# A nanobody interface with a Myxococcota anti-sigma factor

The target was an anti-sigma factor from Myxococcota.

Target sequence: MKTIRHSLLAAALFALVGCGGSSYHLLGRGQAAGTDAQLQVASVAGDNRRVDLDVQHLPPPNRLGAGFETYHVWIAPAGGTPVLAGRLHYDADDRRGRLTTITPHDNFRIMVTPEPRGSSYPTGQVVLEHYVGG

Starting nanobody, numbered sequentially rather than by an antibody scheme: EVQLVESGGGLVQPGGSLRLSCAASGYTVEDYVTGWYRQAPGKGREFVAAIYPAGATLYADSVKGRFTISRDNSKNTVYLQMNSLRAEDTAVYYCAAATHERGVKFYWGQGTQVTVSS

Here is the predicted structure of the unmutated complex.
Amino acid sequence: MKTIRHSLLAAALFALVGCGGSSYHLLGRGQAAGTDAQLQVASVAGDNRRVDLDVQHLPPPNRLGAGFETYHVWIAPAGGTPVLAGRLHYDADDRRGRLTTITPHDNFRIMVTPEPRGSSYPTGQVVLEHYVGG
Amino acid sequence: EVQLVESGGGLVQPGGSLRLSCAASGYTVEDYVTGWYRQAPGKGREFVAAIYPAGATLYADSVKGRFTISRDNSKNTVYLQMNSLRAEDTAVYYCAAATHERGVKFYWGQGTQVTVSS
């Protein structure tokens, strides 16, 4: 009977389920083909989730269109309107963008678009997209 | 290092108002999400409000229409204006921020007590 030794398996199952977070690898699309992103989603107090996005091999925004100055990160609940969750903090030398933000949603779509700095809604083509489901 | 210092708590009668302040250092409030959470006696911490880099705001259902989150970027400070206070608003209020300035972390202030009683 191997169930006693599988206290470690029960702990491993809790580690897989009970870590309070998920990690995803996203691939760039369209004009950002070749871009890679790591998306981490972890539970925090108050039934919120911390969302950390780390994007590599990301071209400067102005190469995706005239007037694009930054990348915006949008979060939308299922059937809902995108909210600007933040701008990527872009390092042109490394072609790397980072953002850490919060969402109250268990299920949401995250999207990244190149934008004019002041845009409050998506105008550029989606270069990264992922659905996070509970 | 990130520090969040809350102030403005106190004792107030039902229907009254308070304004909480969160002075932030170690990050720029315009660049990251800053929010308010609260913990009532015998309960876990619950979300109250957050303000996003572009100025969008988010509220818990229990405070919508009564509380307003705002910020002053020149002072690197976030505010919570609390109106029409009720006994169930009694709690320690915590400022919190999610930032990657020193690794991916969620930071808390020490809290400020708000007590609503007759």

Every structure and outcome here came from a computer prediction, and none was measured at the bench.

## CDR2 and its partners in CDR3

Round 1 made the replacement Y52Q in CDR2, which was predicted to destabilize the complex severely. In the starting design, the first baseline, the binder's Tyr52 lay against target Ala85 and hydrogen-bonded to the backbone of target Ile102. Glutamine can form hydrogen bonds too, but it is shorter and has no ring to cover a nonpolar surface. That explanation remained an inference, since the variant could not be placed reliably.

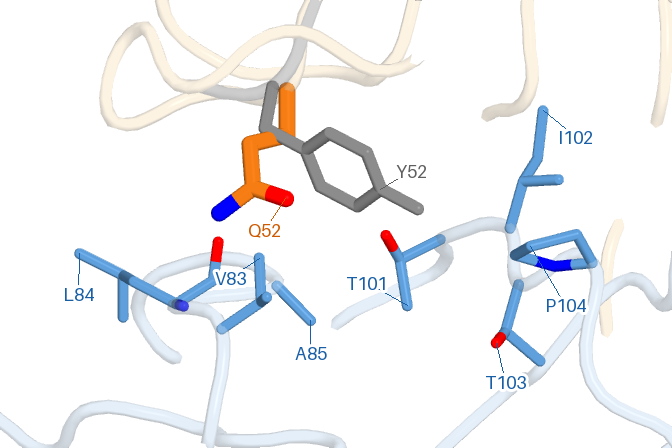
Y52Q laid onto the baseline pose near target Ala85 and Ile102, with the old side chain gray, the new one orange and target residues blue. Here and below, any dashes link polar atoms that lie close in one sampled model; only those that persist from model to model count as bonds in the text.

Round 2 combined Y52S with H100W and K105W in CDR3, and came out behind. The binder's His100 had touched target His89, Arg98 and Leu99 and hydrogen-bonded to Thr100, while its Lys105 only grazed target Arg50. The variant had no dependable pose, so the cost of shrinking Tyr52 could not be separated from that of adding two bulky rings.

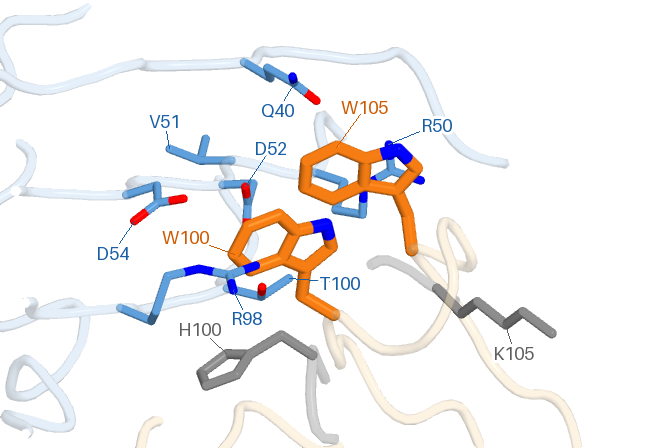
H100W and K105W laid onto the baseline pose near target Arg50, Asp52, Arg98 and Thr100.

In round 3, Y52L alone was predicted to destabilize the complex, though less drastically than glutamine had. Again the binder's position was uncertain. Leucine may have preserved some nonpolar contact with target Ala85, but its side chain could not donate a hydrogen bond to target Ile102.

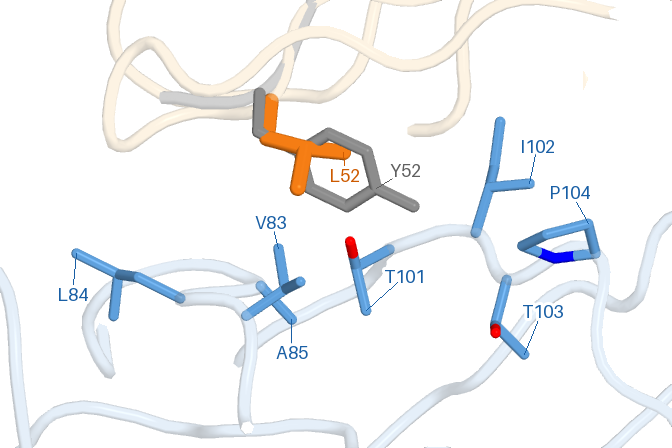
Y52L laid onto the baseline pose beside target Val83, Ala85 and Ile102.

Round 4 brought together Y52R, A98E and F106L, and fell far behind. In CDR3, Ala98 had rested on target Ile102, and Phe106 on target Val44 and Ile102. Putting two charges around that isoleucine while removing two aromatic rings plausibly spoiled a hydrophobic patch, although no trustworthy structure emerged to show it. The starting design remained the baseline.

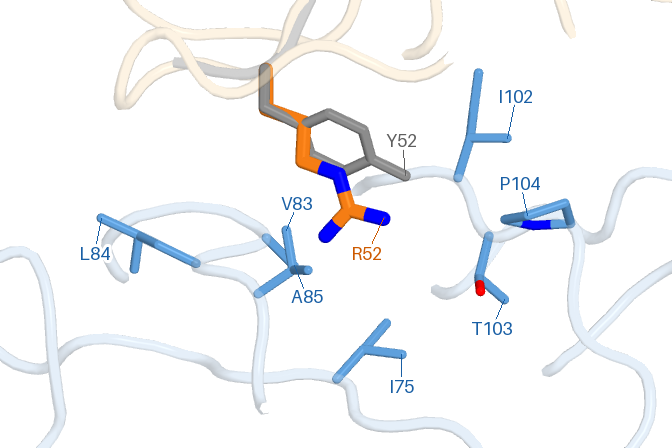
Y52R laid onto the baseline pose near target Ile75, Val83, Ala85 and Ile102.

Round 5 tried L58F in CDR2, and it was predicted to stabilize the complex greatly. Leu58 had sat against target Pro104, and phenylalanine kept the same partner. A flat aromatic face stacks well on a proline ring, so the gain probably reflected a better fit at an existing contact. Phe58 was carried into the new baseline.

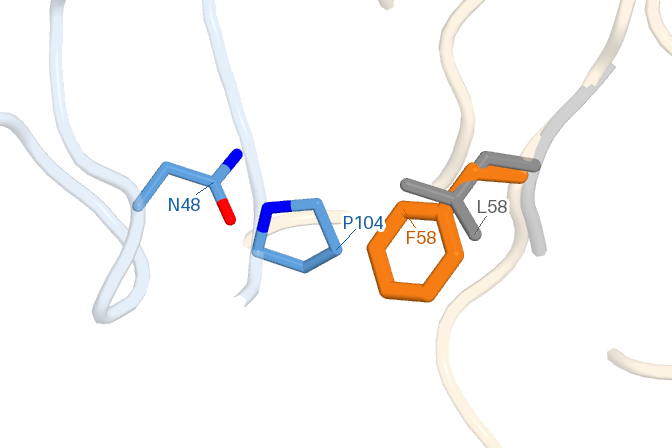
L58F with target Asn48 and Pro104.

## CDR1 and the neighbouring loops

Round 6 made D31T in CDR1 and came out far behind the new baseline. Asp31 had hydrogen-bonded to target His89 through its backbone, which threonine could in principle also do, so that contact did not explain the result. The lost charge or the branched side chain may have disturbed the loop, but the prediction settled on no clear pose.

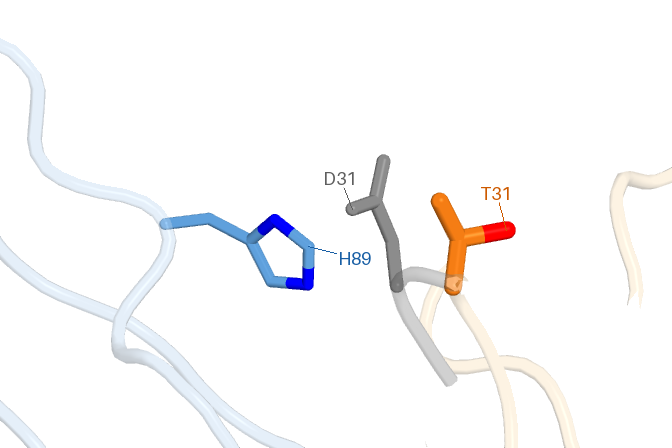
D31T with target His89.

Round 7 changed all three loops with V29F, A54G and H100N, and came out far ahead. Binder position 29 had no persistent target contact before or after, and Gly54 only brushed target Leu84, where alanine had packed. Asn100 stayed against target Arg98 and Leu99, gave up histidine's contacts with target His89, and hydrogen-bonded to the side chain of target Thr100 instead of its backbone.

The whole binder also shifted. Its Tyr32 left target His89, and its framework Tyr37 left target Ala45 and Asn48, while the backbones of its Glu30 and Asp31 gained hydrogen bonds to target Arg87. The smaller side chains at 54 and 100 may have allowed this reseating, or Phe29 may have reshaped CDR1, but none was tested alone. All three joined Phe58 in the baseline.

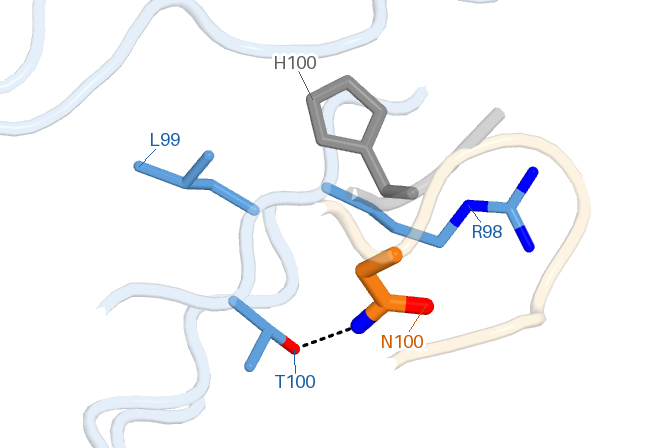
H100N with target Arg98, Leu99 and Thr100, the earlier binder laid onto the new pose.

Round 8, with D31W, Y52W and Y107H, was predicted to destabilize the complex. Trp31 kept the backbone bond to target Arg87 and reached target Thr70, but forfeited the salt bridges that Asp31 now made with target Arg87 and Arg117. Trp52 still donated a hydrogen bond to the target's Ile102 backbone, while trading packing on Leu84 and Ile102 for Ile75 and Thr103. Binder position 107 stayed clear of the target. The lost charge pairing and the altered ring fit were both plausible costs, even with a new backbone bond between binder Gly54 and target Leu84.

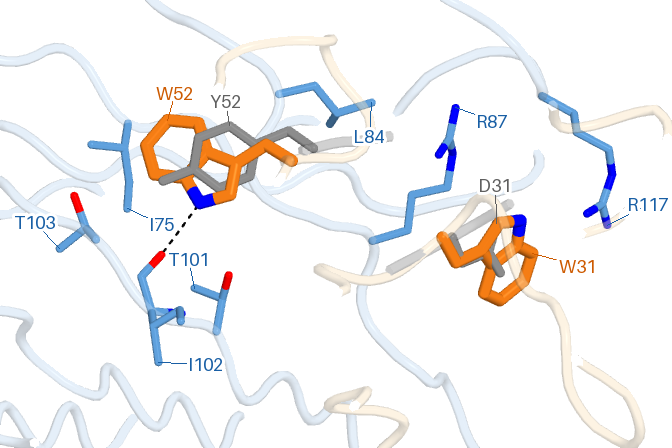
Y52W and D31W with target Ile75, Arg87, Ile102 and Arg117.

In round 9, Y52E, R102N and Y107L left the design far behind. In the baseline, Tyr52 covered target Val83, Leu84, Ala85 and Ile102; glutamate merely skimmed them and lost the backbone hydrogen bond. Neither CDR3 position engaged the target before or after. The likeliest culprit was therefore a carboxylate facing a nonpolar patch, though indirect effects from CDR3 were possible.

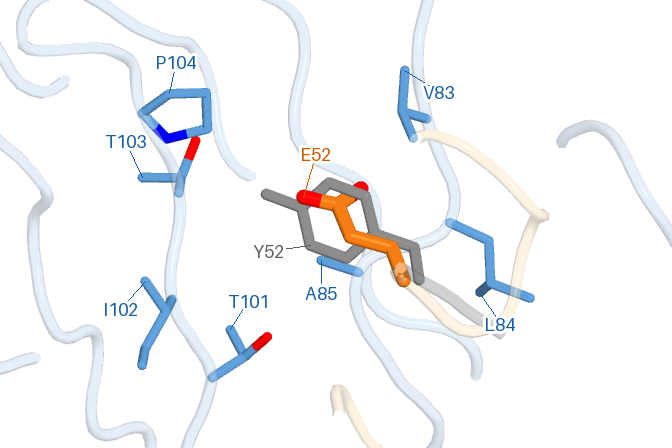
Y52E with target Val83, Leu84, Ala85 and Ile102.

## The CDR3 flank and the CDR2 hydrophobic patch

Round 10 tested K105I, which left predicted stability about unchanged. Lys105 had formed a salt bridge with target Asp52, but also sat near the like charge of target Arg50. Isoleucine gave up both interactions and lay against target Arg50 and Thr100. Losing an attraction and a repulsion together may have roughly cancelled out, and the baseline kept its lysine.

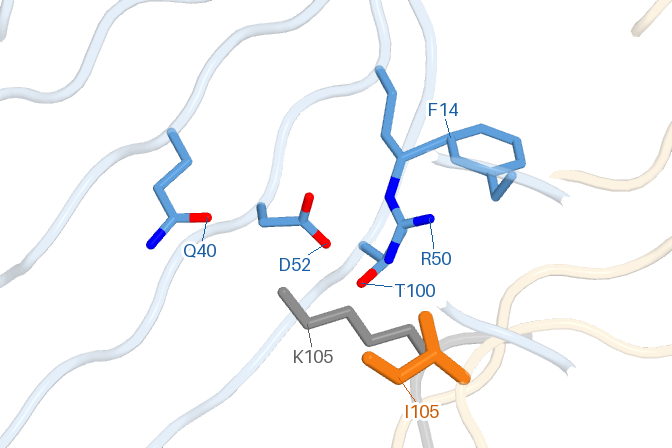
K105I with target Arg50, Asp52 and Thr100.

Round 11 combined Y52I, A56S and F106Q, and was predicted to destabilize the complex strongly. Ala56 had joined Tyr52 in covering target Val83, and Phe106 had lain across target Arg50 and Thr100. The variant lost two rings and made two nonpolar contact residues polar. Any of these changes could have hurt, and the modelled arrangement was too uncertain to tell them apart.

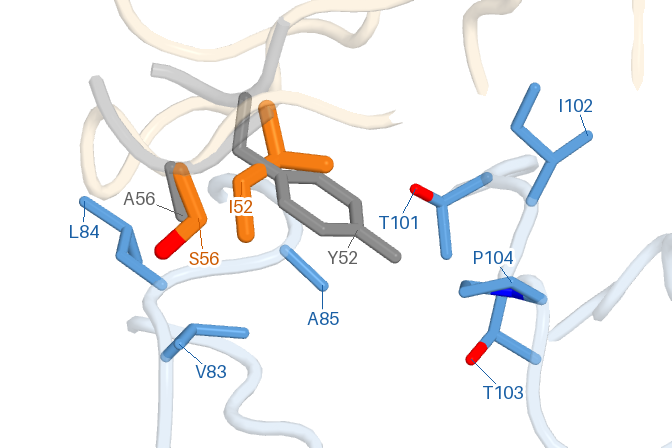
Y52I and A56S laid onto the baseline pose near target Val83, Ala85 and Ile102.

Round 12, with Y32S, Y52F and Y107K, came out far behind. Ser32 lost tyrosine's contact with target Leu99, and Lys107 made no lasting contact. Phe52 still covered target Val83, Ala85 and Ile102, but left Leu84 and had no hydroxyl for the backbone bond. The binder shifted, returning its Tyr37 to target Ala45 and Asn48 and drawing its Phe58 off target Ile102 and Thr103. The hydroxyl may have helped fix the pose, though the missing Tyr32 ring could also have mattered.

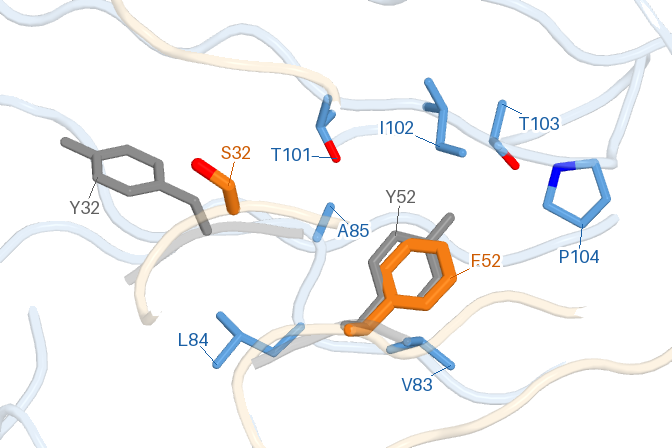
Y52F and Y32S with target Val83, Leu84, Ala85 and Ile102.

In round 13, P53W, K105S and Y107R were predicted to destabilize the complex greatly. Pro53 had fitted along target Leu84, Ala85 and Gly86, whereas tryptophan touched His72 and Leu84. Ser105 lost the salt bridge to target Asp52, and Arg107 found no steady partner. The binder's Glu30 and Asp31 also lost their backbone bonds to target Arg87. Since the Lys105 salt bridge had been dispensable in round 10, the better guess was that the bulky Trp53 pried CDR1 away.

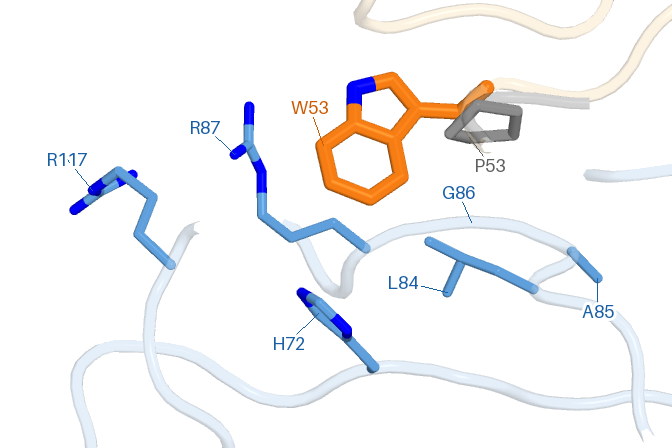
P53W with target His72, Leu84, Gly86 and Arg87.

## The base of CDR3

Round 14 made Y107G alone and finished about level with the baseline. Neither residue held a contact with the target, although binder Asn100 slipped off target Arg98. Removing the whole side chain cost little, which suggested that losing Tyr107 had not driven the earlier setbacks. The replacement was not kept.

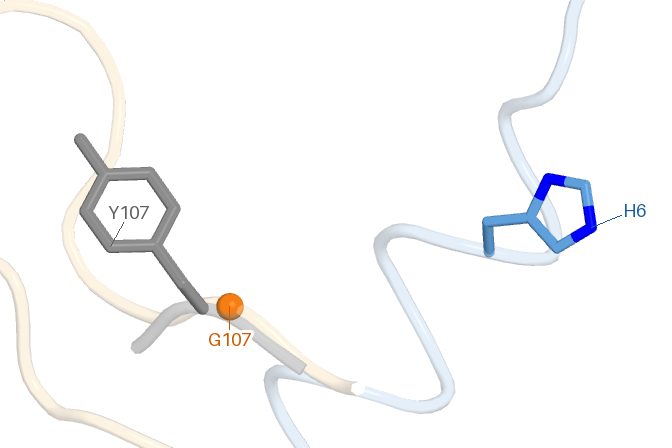
Y107G with target His6.

In round 15, T99G made no appreciable difference to the prediction. Thr99 hydrogen-bonded to target Thr100 backbone to backbone, and glycine preserved that bond, so the side chain appeared dispensable. Nearby, binder Phe106 gained contact with target Ile102 as binder Asn100 lost its packing against target Thr100. The baseline stayed as it was.

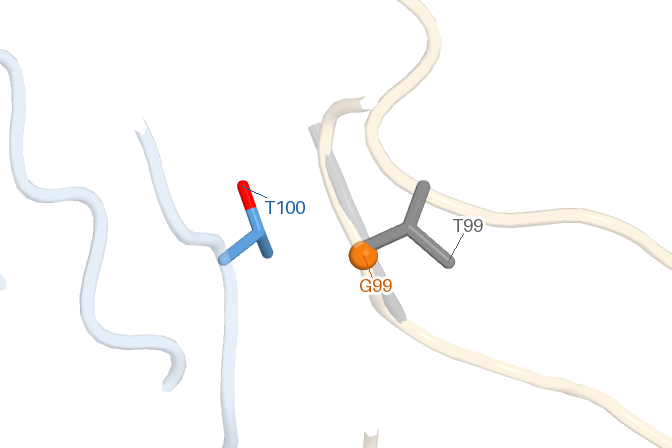
T99G with target Thr100.

## Around target Val83 and Ile102

Round 16 combined Y52F, R102Y and Y107W, and came out far behind. The two CDR3 positions again had no steady contact with the target. Phe52 retained most of tyrosine's packing but lost target Leu84 and the bond to the target's Ile102 backbone, and the binder's Phe47, Pro53 and Phe58 each shed some contact. With Tyr32 intact this time, the case for the hydroxyl grew stronger, though the new CDR3 aromatics could have acted indirectly.

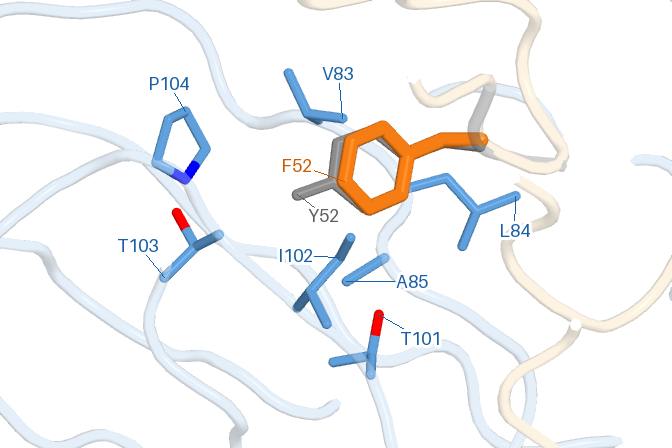
Y52F with target Val83, Ala85, Ile102 and Thr103.

Round 17 made D31Q, Y52F and G54Y, which together were predicted to destabilize the complex severely. They removed the charge that paired with target Arg87 and Arg117, deleted the hydroxyl that bonded to target Ile102, and put a large ring where glycine had just reached target Leu84. Each was a plausible liability, but without a reliable pose the blame could not be divided.

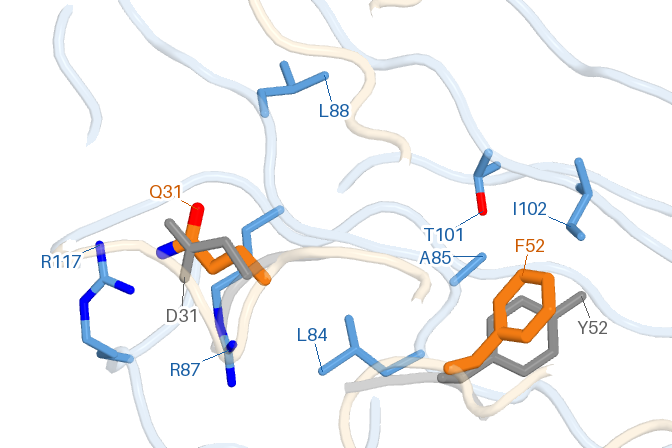
Y52F and D31Q laid onto the baseline pose near target Ala85, Arg87, Ile102 and Arg117.

## The interface as a whole

The best design was the one from round 7, carrying V29F, A54G, L58F and H100N, and it came out far ahead of the starting nanobody with a confidently predicted interface.

Final sequence: EVQLVESGGGLVQPGGSLRLSCAASGYTFEDYVTGWYRQAPGKGREFVAAIYPGGATFYADSVKGRFTISRDNSKNTVYLQMNSLRAEDTAVYYCAAATNERGVKFYWGQGTQVTVSS

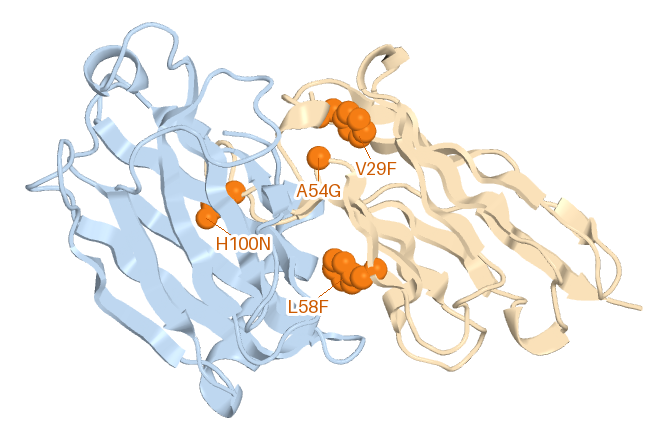
The whole final complex, with the target pale blue, the binder pale orange and the side chains that differ from the start as orange spheres.

The predictions favored a binder whose CDR2 covered the target's nonpolar surface around Val83, Leu84, Ala85 and Ile102. Tyr52 suited it best, apparently by combining a flat ring with a donor for the Ile102 backbone. Every variant without it fell behind, although only glutamine and leucine were tested alone. Phenylalanine at binder position 58, against target Pro104, gave the one gain traceable to a single replacement. Between these aromatics, the preferred design had the compact Pro53, Gly54 and Ala56.

In CDR1, the favored pose used an acidic Asp31 against target Arg87 and Arg117, backbone bonds to Arg87, and Tyr32 on target Leu99. In CDR3, it used a backbone bond from position 99 and a small polar Asn100 at target Thr100, with the binder's Phe106 ring alongside, though Asn100 had only arrived as part of a group. The binder's Val33 and framework Phe47 added packing but were never varied.

Binder positions 99, 105 and 107 each tolerated a replacement without gaining from it. The predictions argued against replacing Tyr52 or Asp31 and, less directly, against adding bulk at position 53 or bringing charge onto the target's hydrophobic patch.